Interviewer: Which surface does the binder cover? The target is Penicillinase repressor from Pseudomonadota, possibly just one domain of it: MPPRPSNAELELLKCLWRQQPLSARELHNAVGESLEWSYSSTRKTLERMLEKGLVQTLDHHGLMVFRAAVGKLPTLAALSADFARRVLEIDGPLPVQAFADSRLLDDEELGQLEAMLRDADQERSQ
The working design at the outset is a 93-residue minibinder: SKKLEKKLKKLQELLAEVHKETLPLNAEIIEAAKEEGFSKKDIKKLEKYYKNMEKNAKKSKKLFKKGDALGSFKTAKKYIENLAKFLDVVKSN

Co-folded model of the target and the binder:
């Protein structure tokens, strides 16, 4: 699974996915005012992204520039799946059958809940 | 069963959080899929599952406010099932 970007890291990635490679200054100019943060904050965030493997650096004629090391679609899909799995405490892939591998319900509780749902549906049909 | 009904309310709150956070990401995923040239057929599938998720989230919230906790949970659960199908289309490409 790709590393999970923070919200600020995702904004920088979105910038790179639109246009890359970019220098730290170019990235700051693209997102710094919208995020209301300093150039120092942009550089520190980029350093963290390098450590996490979200971006990579290139030497372009003596200028350090950045390129996304993760793809846009896989990153967004992983974020959506990861958020759901973490909140619902699911230990594996997000199942097509909700809660099947969730730690929030044990097997007995899941069975009781499903029985309650069946009973409610049966009463509505009458 | 009263313990399970209390747990149902907590699960509903967690599901609402998932809906709120993932629905905007899923909209961005559709736009990214279009940019990457997914087939018209696959884009239609993504849009269908996305519309179902919007409906699931809205209906679940409405039923919860009306005090129908079980109906709310049933509908909120459908959101997760549609999300899994949505992400499977992405993975298959």

Designer: It covers a long, mostly greasy strip of target helices. Leu73, Leu76 and Ala77 lie at one end, Ala84, Val87 and Leu88 in the middle, and Leu113, Met116 and Leu117 at the other end. A loop from Leu94 to Phe99 adds more nonpolar surface, while Lys14, Lys72, Glu109, Asp121 and Arg124 offer charges. The binder answers with its first and third helices. Structures and outcomes alike are computed: a structure prediction model scores each interface, and no experiment has confirmed any of it.

Interviewer: Take the candidate p.Leu8Asp+p.Leu14Trp+p.Phe38Trp. Does it retain, exceed or fall short of the working design's predicted binding?

Designer: In the working design, binder Leu8 touches the target's Leu113, Leu14 touches Val87 and Leu104, and Phe38 touches Leu73. The candidate falls far short, by prediction. Asp8 has no lasting target contact, Trp14 reaches Val87, Leu88 and Pro95, and Trp38 stays on Leu73. A charged Asp probably suits greasy Leu113 poorly, though the three substitutions aren't separated. The working design stands.

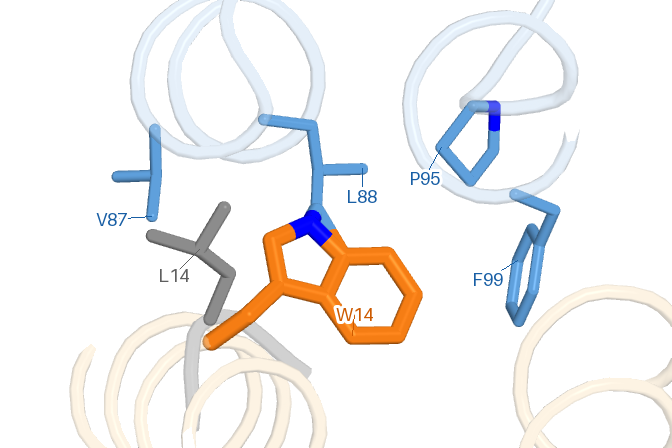
The old side chain (gray) and the new one (orange) at p.Leu14Trp, with target residues Val87, Leu88, Pro95 and Phe99 in blue. Each close-up shows one of several predicted models, with close polar atoms joined by dashes; the text follows the consensus of the predictions, so the two can differ.

Interviewer: Next, p.Leu4Ser+p.Glu21Ile+p.Leu70Lys. Is predicted affinity gained or lost?

Designer: Leu4, in the loop before the first helix, covers the target's Gln112, Leu113 and Met116. Glu21 lies against Phe83, and Leu70 against Met116 and Leu117. The candidate is predicted to lose affinity, so it is dropped. Ile21 still meets Phe83, but Ser4 and Lys70 hold nothing, and the binder shifts, costing Lys7 its salt bridge with Glu109. Small or charged side chains probably make poor cover for this nonpolar end.

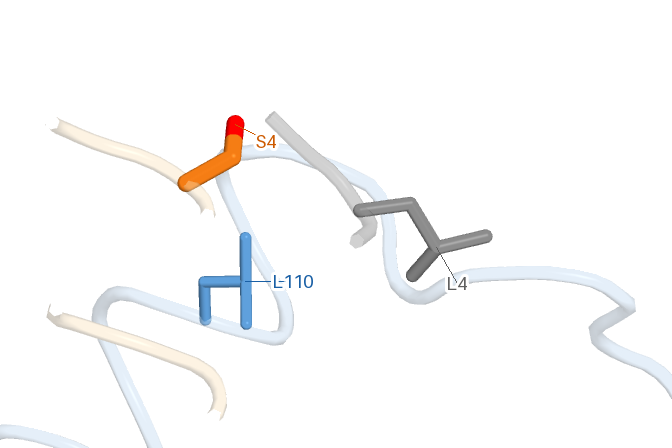
The substitution p.Leu4Ser, shown with the target's Leu110.

Interviewer: And p.Glu21Lys+p.Lys77Phe+p.Glu81Asp: is predicted binding higher or lower?

Designer: Glu21 rests on the target's Phe83, while Lys77 and Glu81, on the third helix, only graze the loop at Val96 and Ala98. Predicted binding is lower, and the working design is unchanged. Yet Lys21 keeps Phe83, Phe77 gains Val96 and Phe99, and Asp81 sits on Val96. The contacts don't explain the loss.

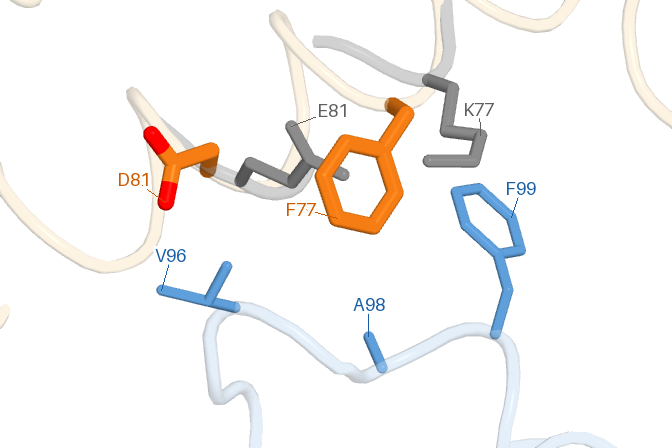
The substitutions p.Lys77Phe and p.Glu81Asp beside the target's Val96, Ala98 and Phe99.

Interviewer: Is p.Leu14Trp+p.Leu83Trp likely to strengthen binding?

Designer: Leu14 touches the target's Val87 and Leu104, and Leu83 touches Leu94. No, the prediction is that it weakens binding greatly, and neither Trp is kept. The model can't place the new side chains with confidence, so there are no reliable contacts to read. Two bulky rings may simply be too large for these spots.

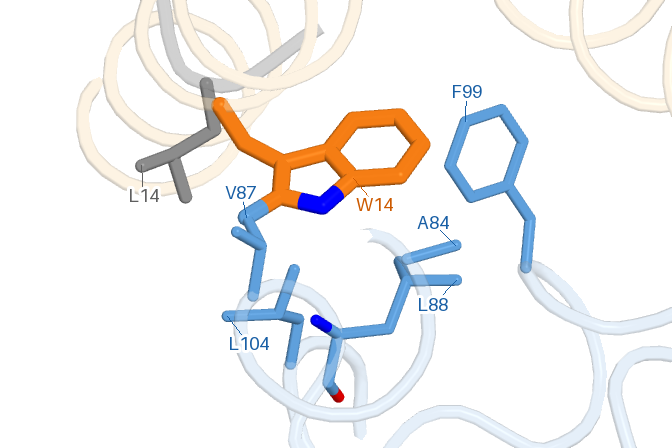
The substitution p.Leu14Trp, near the target's Ala84, Val87, Leu88, Phe99 and Leu104.

Interviewer: How does p.Lys7Arg+p.Ala84Leu compare with the working design?

Designer: Lys7 forms a salt bridge with the target's Glu109 and a hydrogen bond to the backbone of Leu104. Ala84 touches Val96. The candidate is predicted to fall short, so both revert. Arg7 keeps both polar links, but Leu84 loses Val96 and the binder shifts, with Phe73 coming off Leu113. The larger Leu84 may crowd its site, though the pair was only tried together.

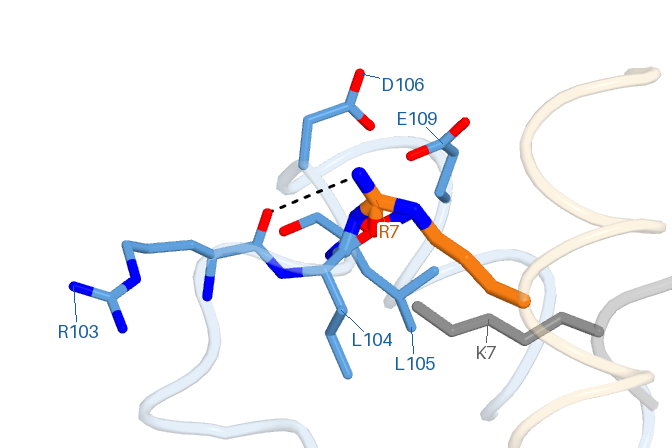
The substitution p.Lys7Arg, with the target's Arg103, Leu104, Leu105, Asp106 and Glu109.

Interviewer: Does p.Glu81Ile+p.Leu87Lys gain or lose predicted affinity?

Designer: Glu81 only skims the target's Val96 and Ala98, whereas Leu87 sits on Ala77 and Ala81. The candidate is predicted to lose a great deal of affinity, and the working design holds. The new side chains aren't placed reliably. A likely reason is Lys87, which brings charge to a nonpolar patch.

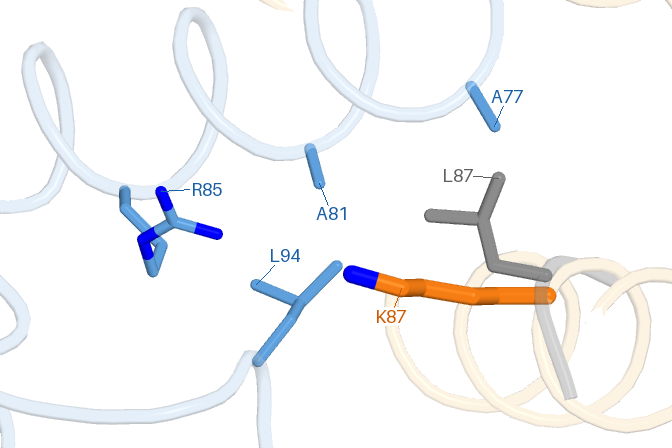
The substitution p.Leu87Lys, near the target's Ala77, Ala81, Arg85 and Leu94.

Interviewer: Now p.Leu4Tyr+p.Gly71Tyr+p.Ala84Ser. Higher or lower?

Designer: Leu4 covers the target's Gln112, Leu113 and Met116, Gly71 has no lasting contact, and Ala84 touches Val96. Predicted binding is higher, and this becomes the working design with all three substitutions. Tyr4 keeps Leu4's contacts, adds Glu109 and hydrogen-bonds Gln112. Tyr71 reaches Ala120, Asp121 and Arg124, with hydrogen bonds to Asp121, and Ser84 hydrogen-bonds the backbone of Leu94. Tyr probably helps by pairing an aromatic ring with a polar hydroxyl, but the credit is shared.

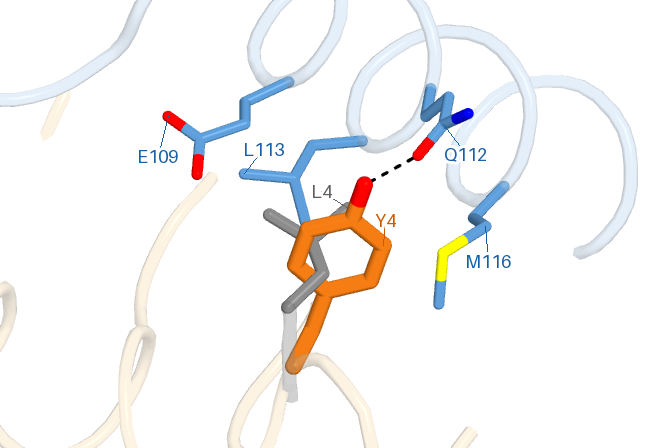
The substitution p.Leu4Tyr, with the target's Glu109, Gln112, Leu113 and Met116.

Interviewer: On that design, is p.Asn26Gln+p.Glu28Asp likely to strengthen binding?

Designer: Asn26 hydrogen-bonds the target's Ser80, and Glu28 forms a salt bridge with Lys14. No, it is predicted to weaken binding greatly, so both are discarded. Gln26 keeps its bond, but Asp28 hardly reaches Lys14, and after a shift Leu11 comes off Leu104 and Leu105. Asp's shorter side chain plausibly costs the salt bridge.

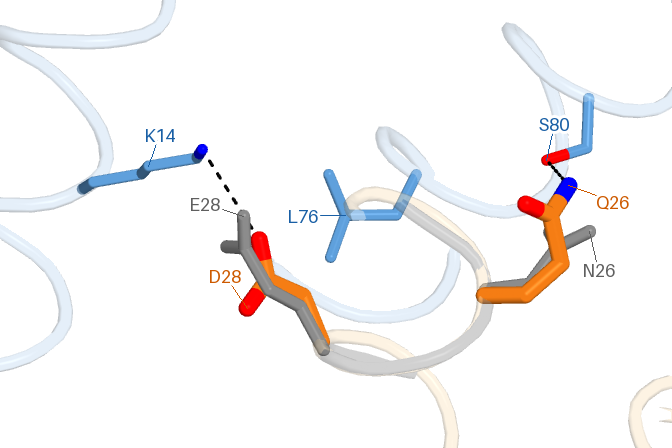
The substitutions p.Asn26Gln and p.Glu28Asp, near the target's Lys14, Leu76 and Ser80.

Interviewer: Does p.Glu36Ala+p.Phe73Lys retain, exceed or fall short of the predicted binding?

Designer: Glu36 lies on the target's Leu73, and Phe73 is buried among Phe99, Leu105 and Leu113. It falls short, by prediction, and isn't carried forward. Neither new residue holds a lasting contact, and the shifted binder loses most of Tyr4's grip. A charged Lys probably can't replace an aromatic ring in that greasy pocket.

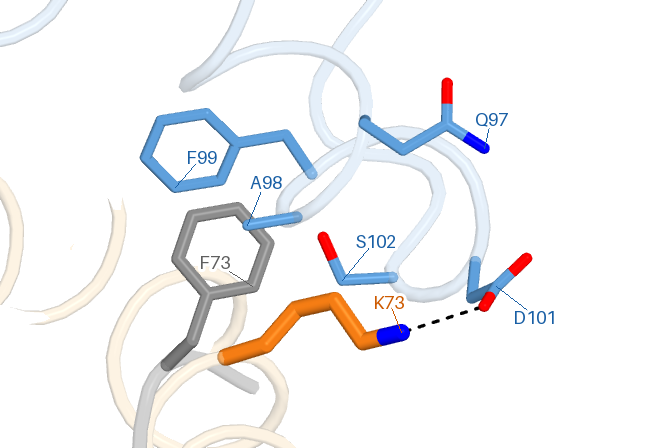
The substitution p.Phe73Lys, near the target's Gln97, Ala98, Phe99, Asp101 and Ser102.

Interviewer: What about p.Tyr4Leu+p.Leu14Lys+p.Ile80Leu? Any gain or loss?

Designer: Tyr4 meets the target's Glu109, Gln112, Leu113 and Met116, Leu14 meets Val87 and Leu104, and Ile80 meets Leu88 and Ala98. Neither: predicted affinity is about the same, and the working design stays. Leu4 keeps only Glu109, Lys14 keeps both its contacts, and Leu80 touches Leu88 and Phe99. Gains and losses may be cancelling, but this mixture can't show it.

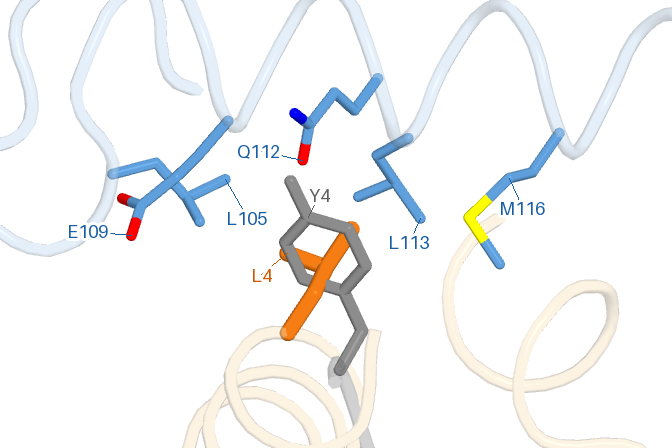
The substitution p.Tyr4Leu, with the target's Leu105, Glu109, Gln112, Leu113 and Met116.

Interviewer: And p.Val18Phe+p.Tyr71Gly+p.Ser84Ala, higher or lower?

Designer: Val18 nestles on the target's Ala84, Val87 and Leu88. Tyr71 holds Ala120, Asp121 and Arg124, and Ser84 bonds to Leu94's backbone. Predicted binding is far lower, and nothing changes in the working design. Phe18 trades Leu88 for Phe83, while Gly71 and Ala84 hold nothing lasting. Losing the polar links of Tyr71 and Ser84 is a plausible cause, though Phe18 may contribute.

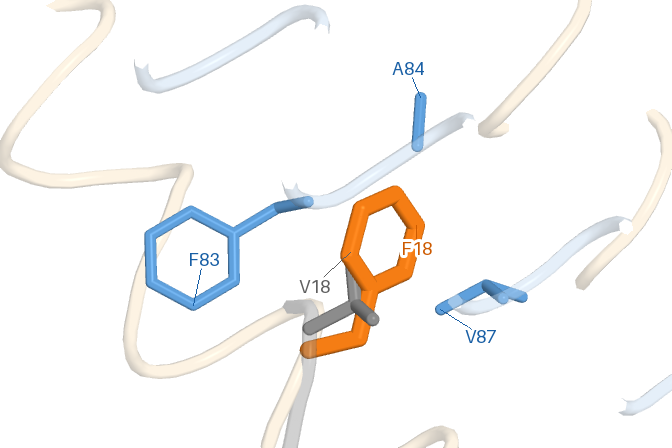
The substitution p.Val18Phe, beside the target's Phe83, Ala84 and Val87.

Interviewer: Is p.Leu14Lys+p.Leu83Phe likely to strengthen binding?

Designer: Leu14 touches the target's Val87 and Leu104, and Leu83 touches Leu94. Yes, by prediction, and the candidate becomes the working design. Lys14 keeps both contacts and adds a salt bridge with Glu89. Phe83 spreads over Ser80, Ala84 and Leu94. Added charge pairing and aromatic cover both fit the gain, but the pair can't be split.

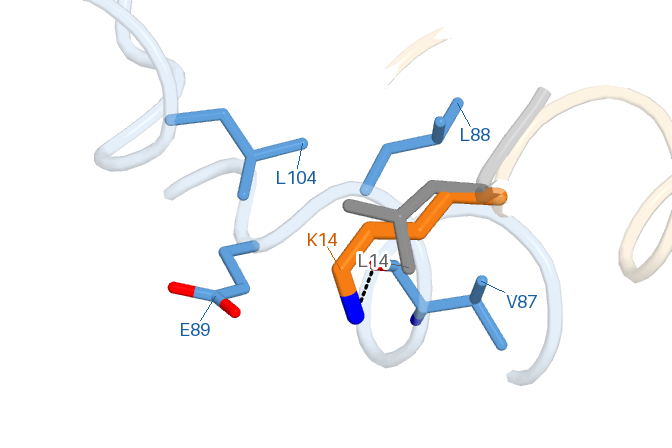
The substitution p.Leu14Lys, with the target's Val87, Leu88, Glu89 and Leu104.

Interviewer: With those in place, how does p.Lys10Glu+p.Ile80Leu compare?

Designer: Lys10 touches the target's Leu104, and Ile80 touches Leu88, Ala98 and Phe99. The candidate roughly retains the predicted binding, so the working design stays. Glu10 sits near Glu89, a like charge, while Leu80 keeps all three contacts. Leu and Ile are similar in size and greasiness, which fits an even result at that position.

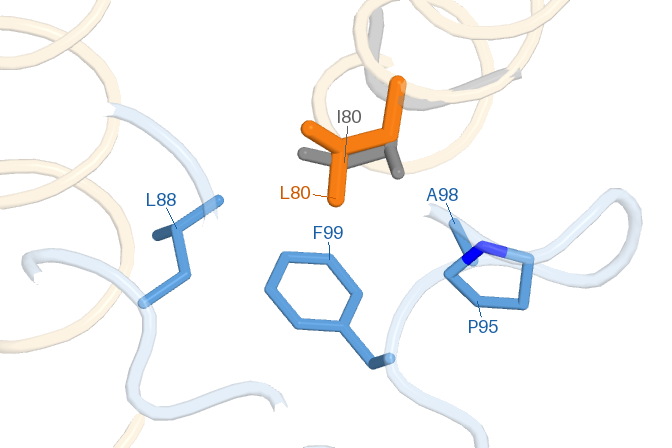
The substitution p.Ile80Leu, near the target's Leu88, Pro95, Ala98 and Phe99.

Interviewer: Does p.Lys65Glu+p.Glu81Lys gain or lose affinity?

Designer: Lys65, on the second helix, has no lasting target contact, and Glu81 only brushes Val96 and Ala98. Neither; predicted affinity is conserved, and neither substitution is adopted. Glu65 still touches nothing, and Lys81 rests on Val96. Both positions probably lie at or beyond the interface's edge.

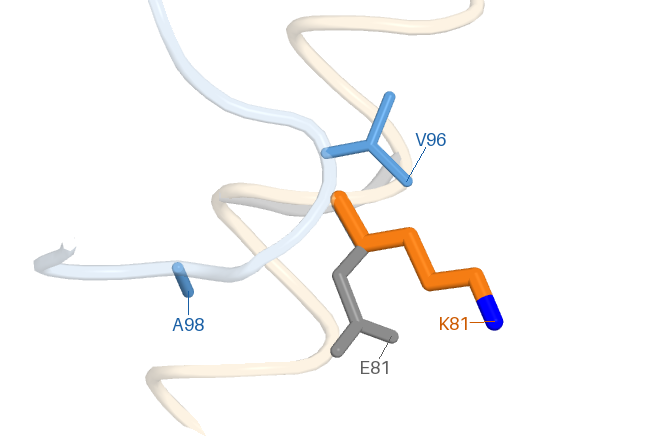
The substitution p.Glu81Lys, near the target's Val96 and Ala98.

Interviewer: Then p.Lys61Ala+p.Ile80Leu+p.Glu81Lys: higher or lower?

Designer: Lys61 is clear of the target, Ile80 covers Leu88, Ala98 and Phe99, and Glu81 barely meets the loop. Predicted binding is essentially the same, and the working design remains. Ala61 and Lys81 hold nothing lasting, while Leu80 keeps Ile80's contacts. With the main contacts unchanged, a level result makes sense.

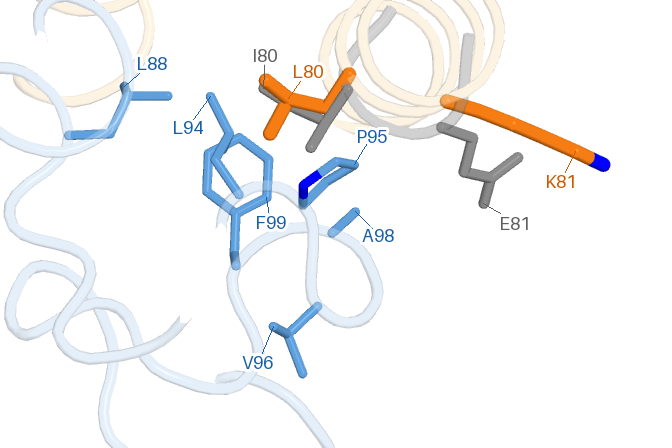
The substitutions p.Ile80Leu and p.Glu81Lys, with the target's Leu88, Leu94, Pro95, Val96, Ala98 and Phe99.

Interviewer: Is p.Ala32Ser+p.Leu70Ala+p.Phe73Ile likely to strengthen binding?

Designer: Ala32 touches the target's Lys72 and Leu73, Leu70 touches Met116 and Leu117, and Phe73 fills the space between Phe99, Leu105, Leu113 and Leu117. No, it is predicted to weaken binding greatly, and all three are rejected. Ser32 keeps only Lys72, Ala70 only Met116 and Ile73 only Leu113. Smaller side chains at 70 and 73 probably leave greasy surface uncovered.

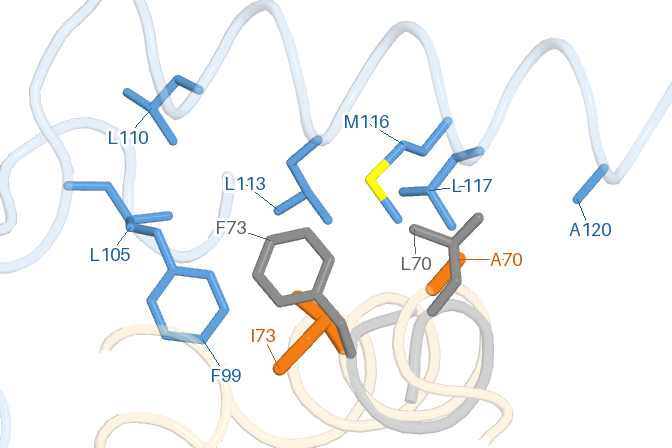
The substitutions p.Phe73Ile and p.Leu70Ala, near the target's Phe99, Leu105, Leu110, Leu113, Met116, Leu117 and Ala120.

Interviewer: And p.Phe38Trp+p.Lys61Ala, against the working design?

Designer: Phe38 sits on the target's Leu73, and Lys61 has no lasting contact. The candidate retains the predicted binding, with no clear change, so the working design isn't replaced. Trp38 stays on Leu73, and Ala61 touches nothing. One aromatic ring probably substitutes well for another here.

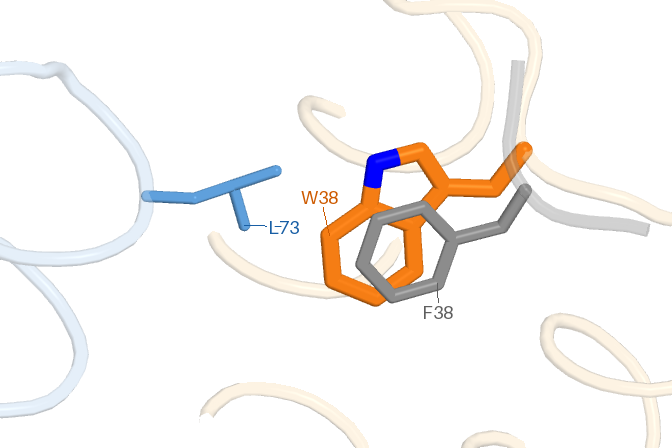
The substitution p.Phe38Trp, beside the target's Leu73.

Interviewer: Which design stands as the best overall?

Designer: The one carrying p.Leu4Tyr+p.Gly71Tyr+p.Ala84Ser and then p.Leu14Lys+p.Leu83Phe. It is predicted to bind far more strongly than the starting design: SKKYEKKLKKLQEKLAEVHKETLPLNAEIIEAAKEEGFSKKDIKKLEKYYKNMEKNAKKSKKLFKKGDALYSFKTAKKYIENFSKFLDVVKSN

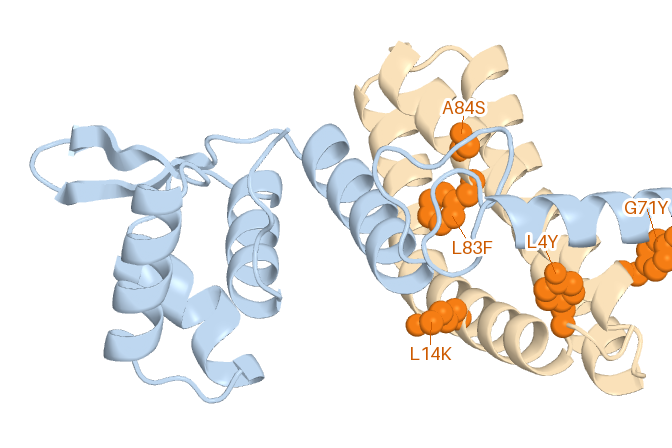
The whole complex, with the target in pale blue, the binder in pale orange and the side chains that differ from the start as orange spheres.

Interviewer: So what does this target want from a binder?

Designer: The predictions favor greasy side chains along the core. Leu70 and Phe73 face Phe99, Leu113, Met116 and Leu117, and each candidate that shrank or charged them fared worse, always alongside other substitutions. Leu87, on Ala77 and Ala81, probably needs to stay nonpolar too. Position 80 accepts Ile or Leu, and position 38 seems to accept Phe or Trp.

Around that core, polar groups appear useful where they find partners: Tyr4 with Gln112, Tyr71 with Asp121, Ser84 with Leu94's backbone, Lys14 with Glu89, and Glu28 with Lys14 of the target. At position 83, Phe appears in a gain and Trp in a large loss, so size may matter, though neither was tested alone.

What to avoid, by prediction, is charge facing the greasy strip, Trp at position 14, and a shortened Glu28. Positions 61 and 65 offer little leverage, as they don't touch the target. Most of these lessons come from combined substitutions, so they are leads to test singly.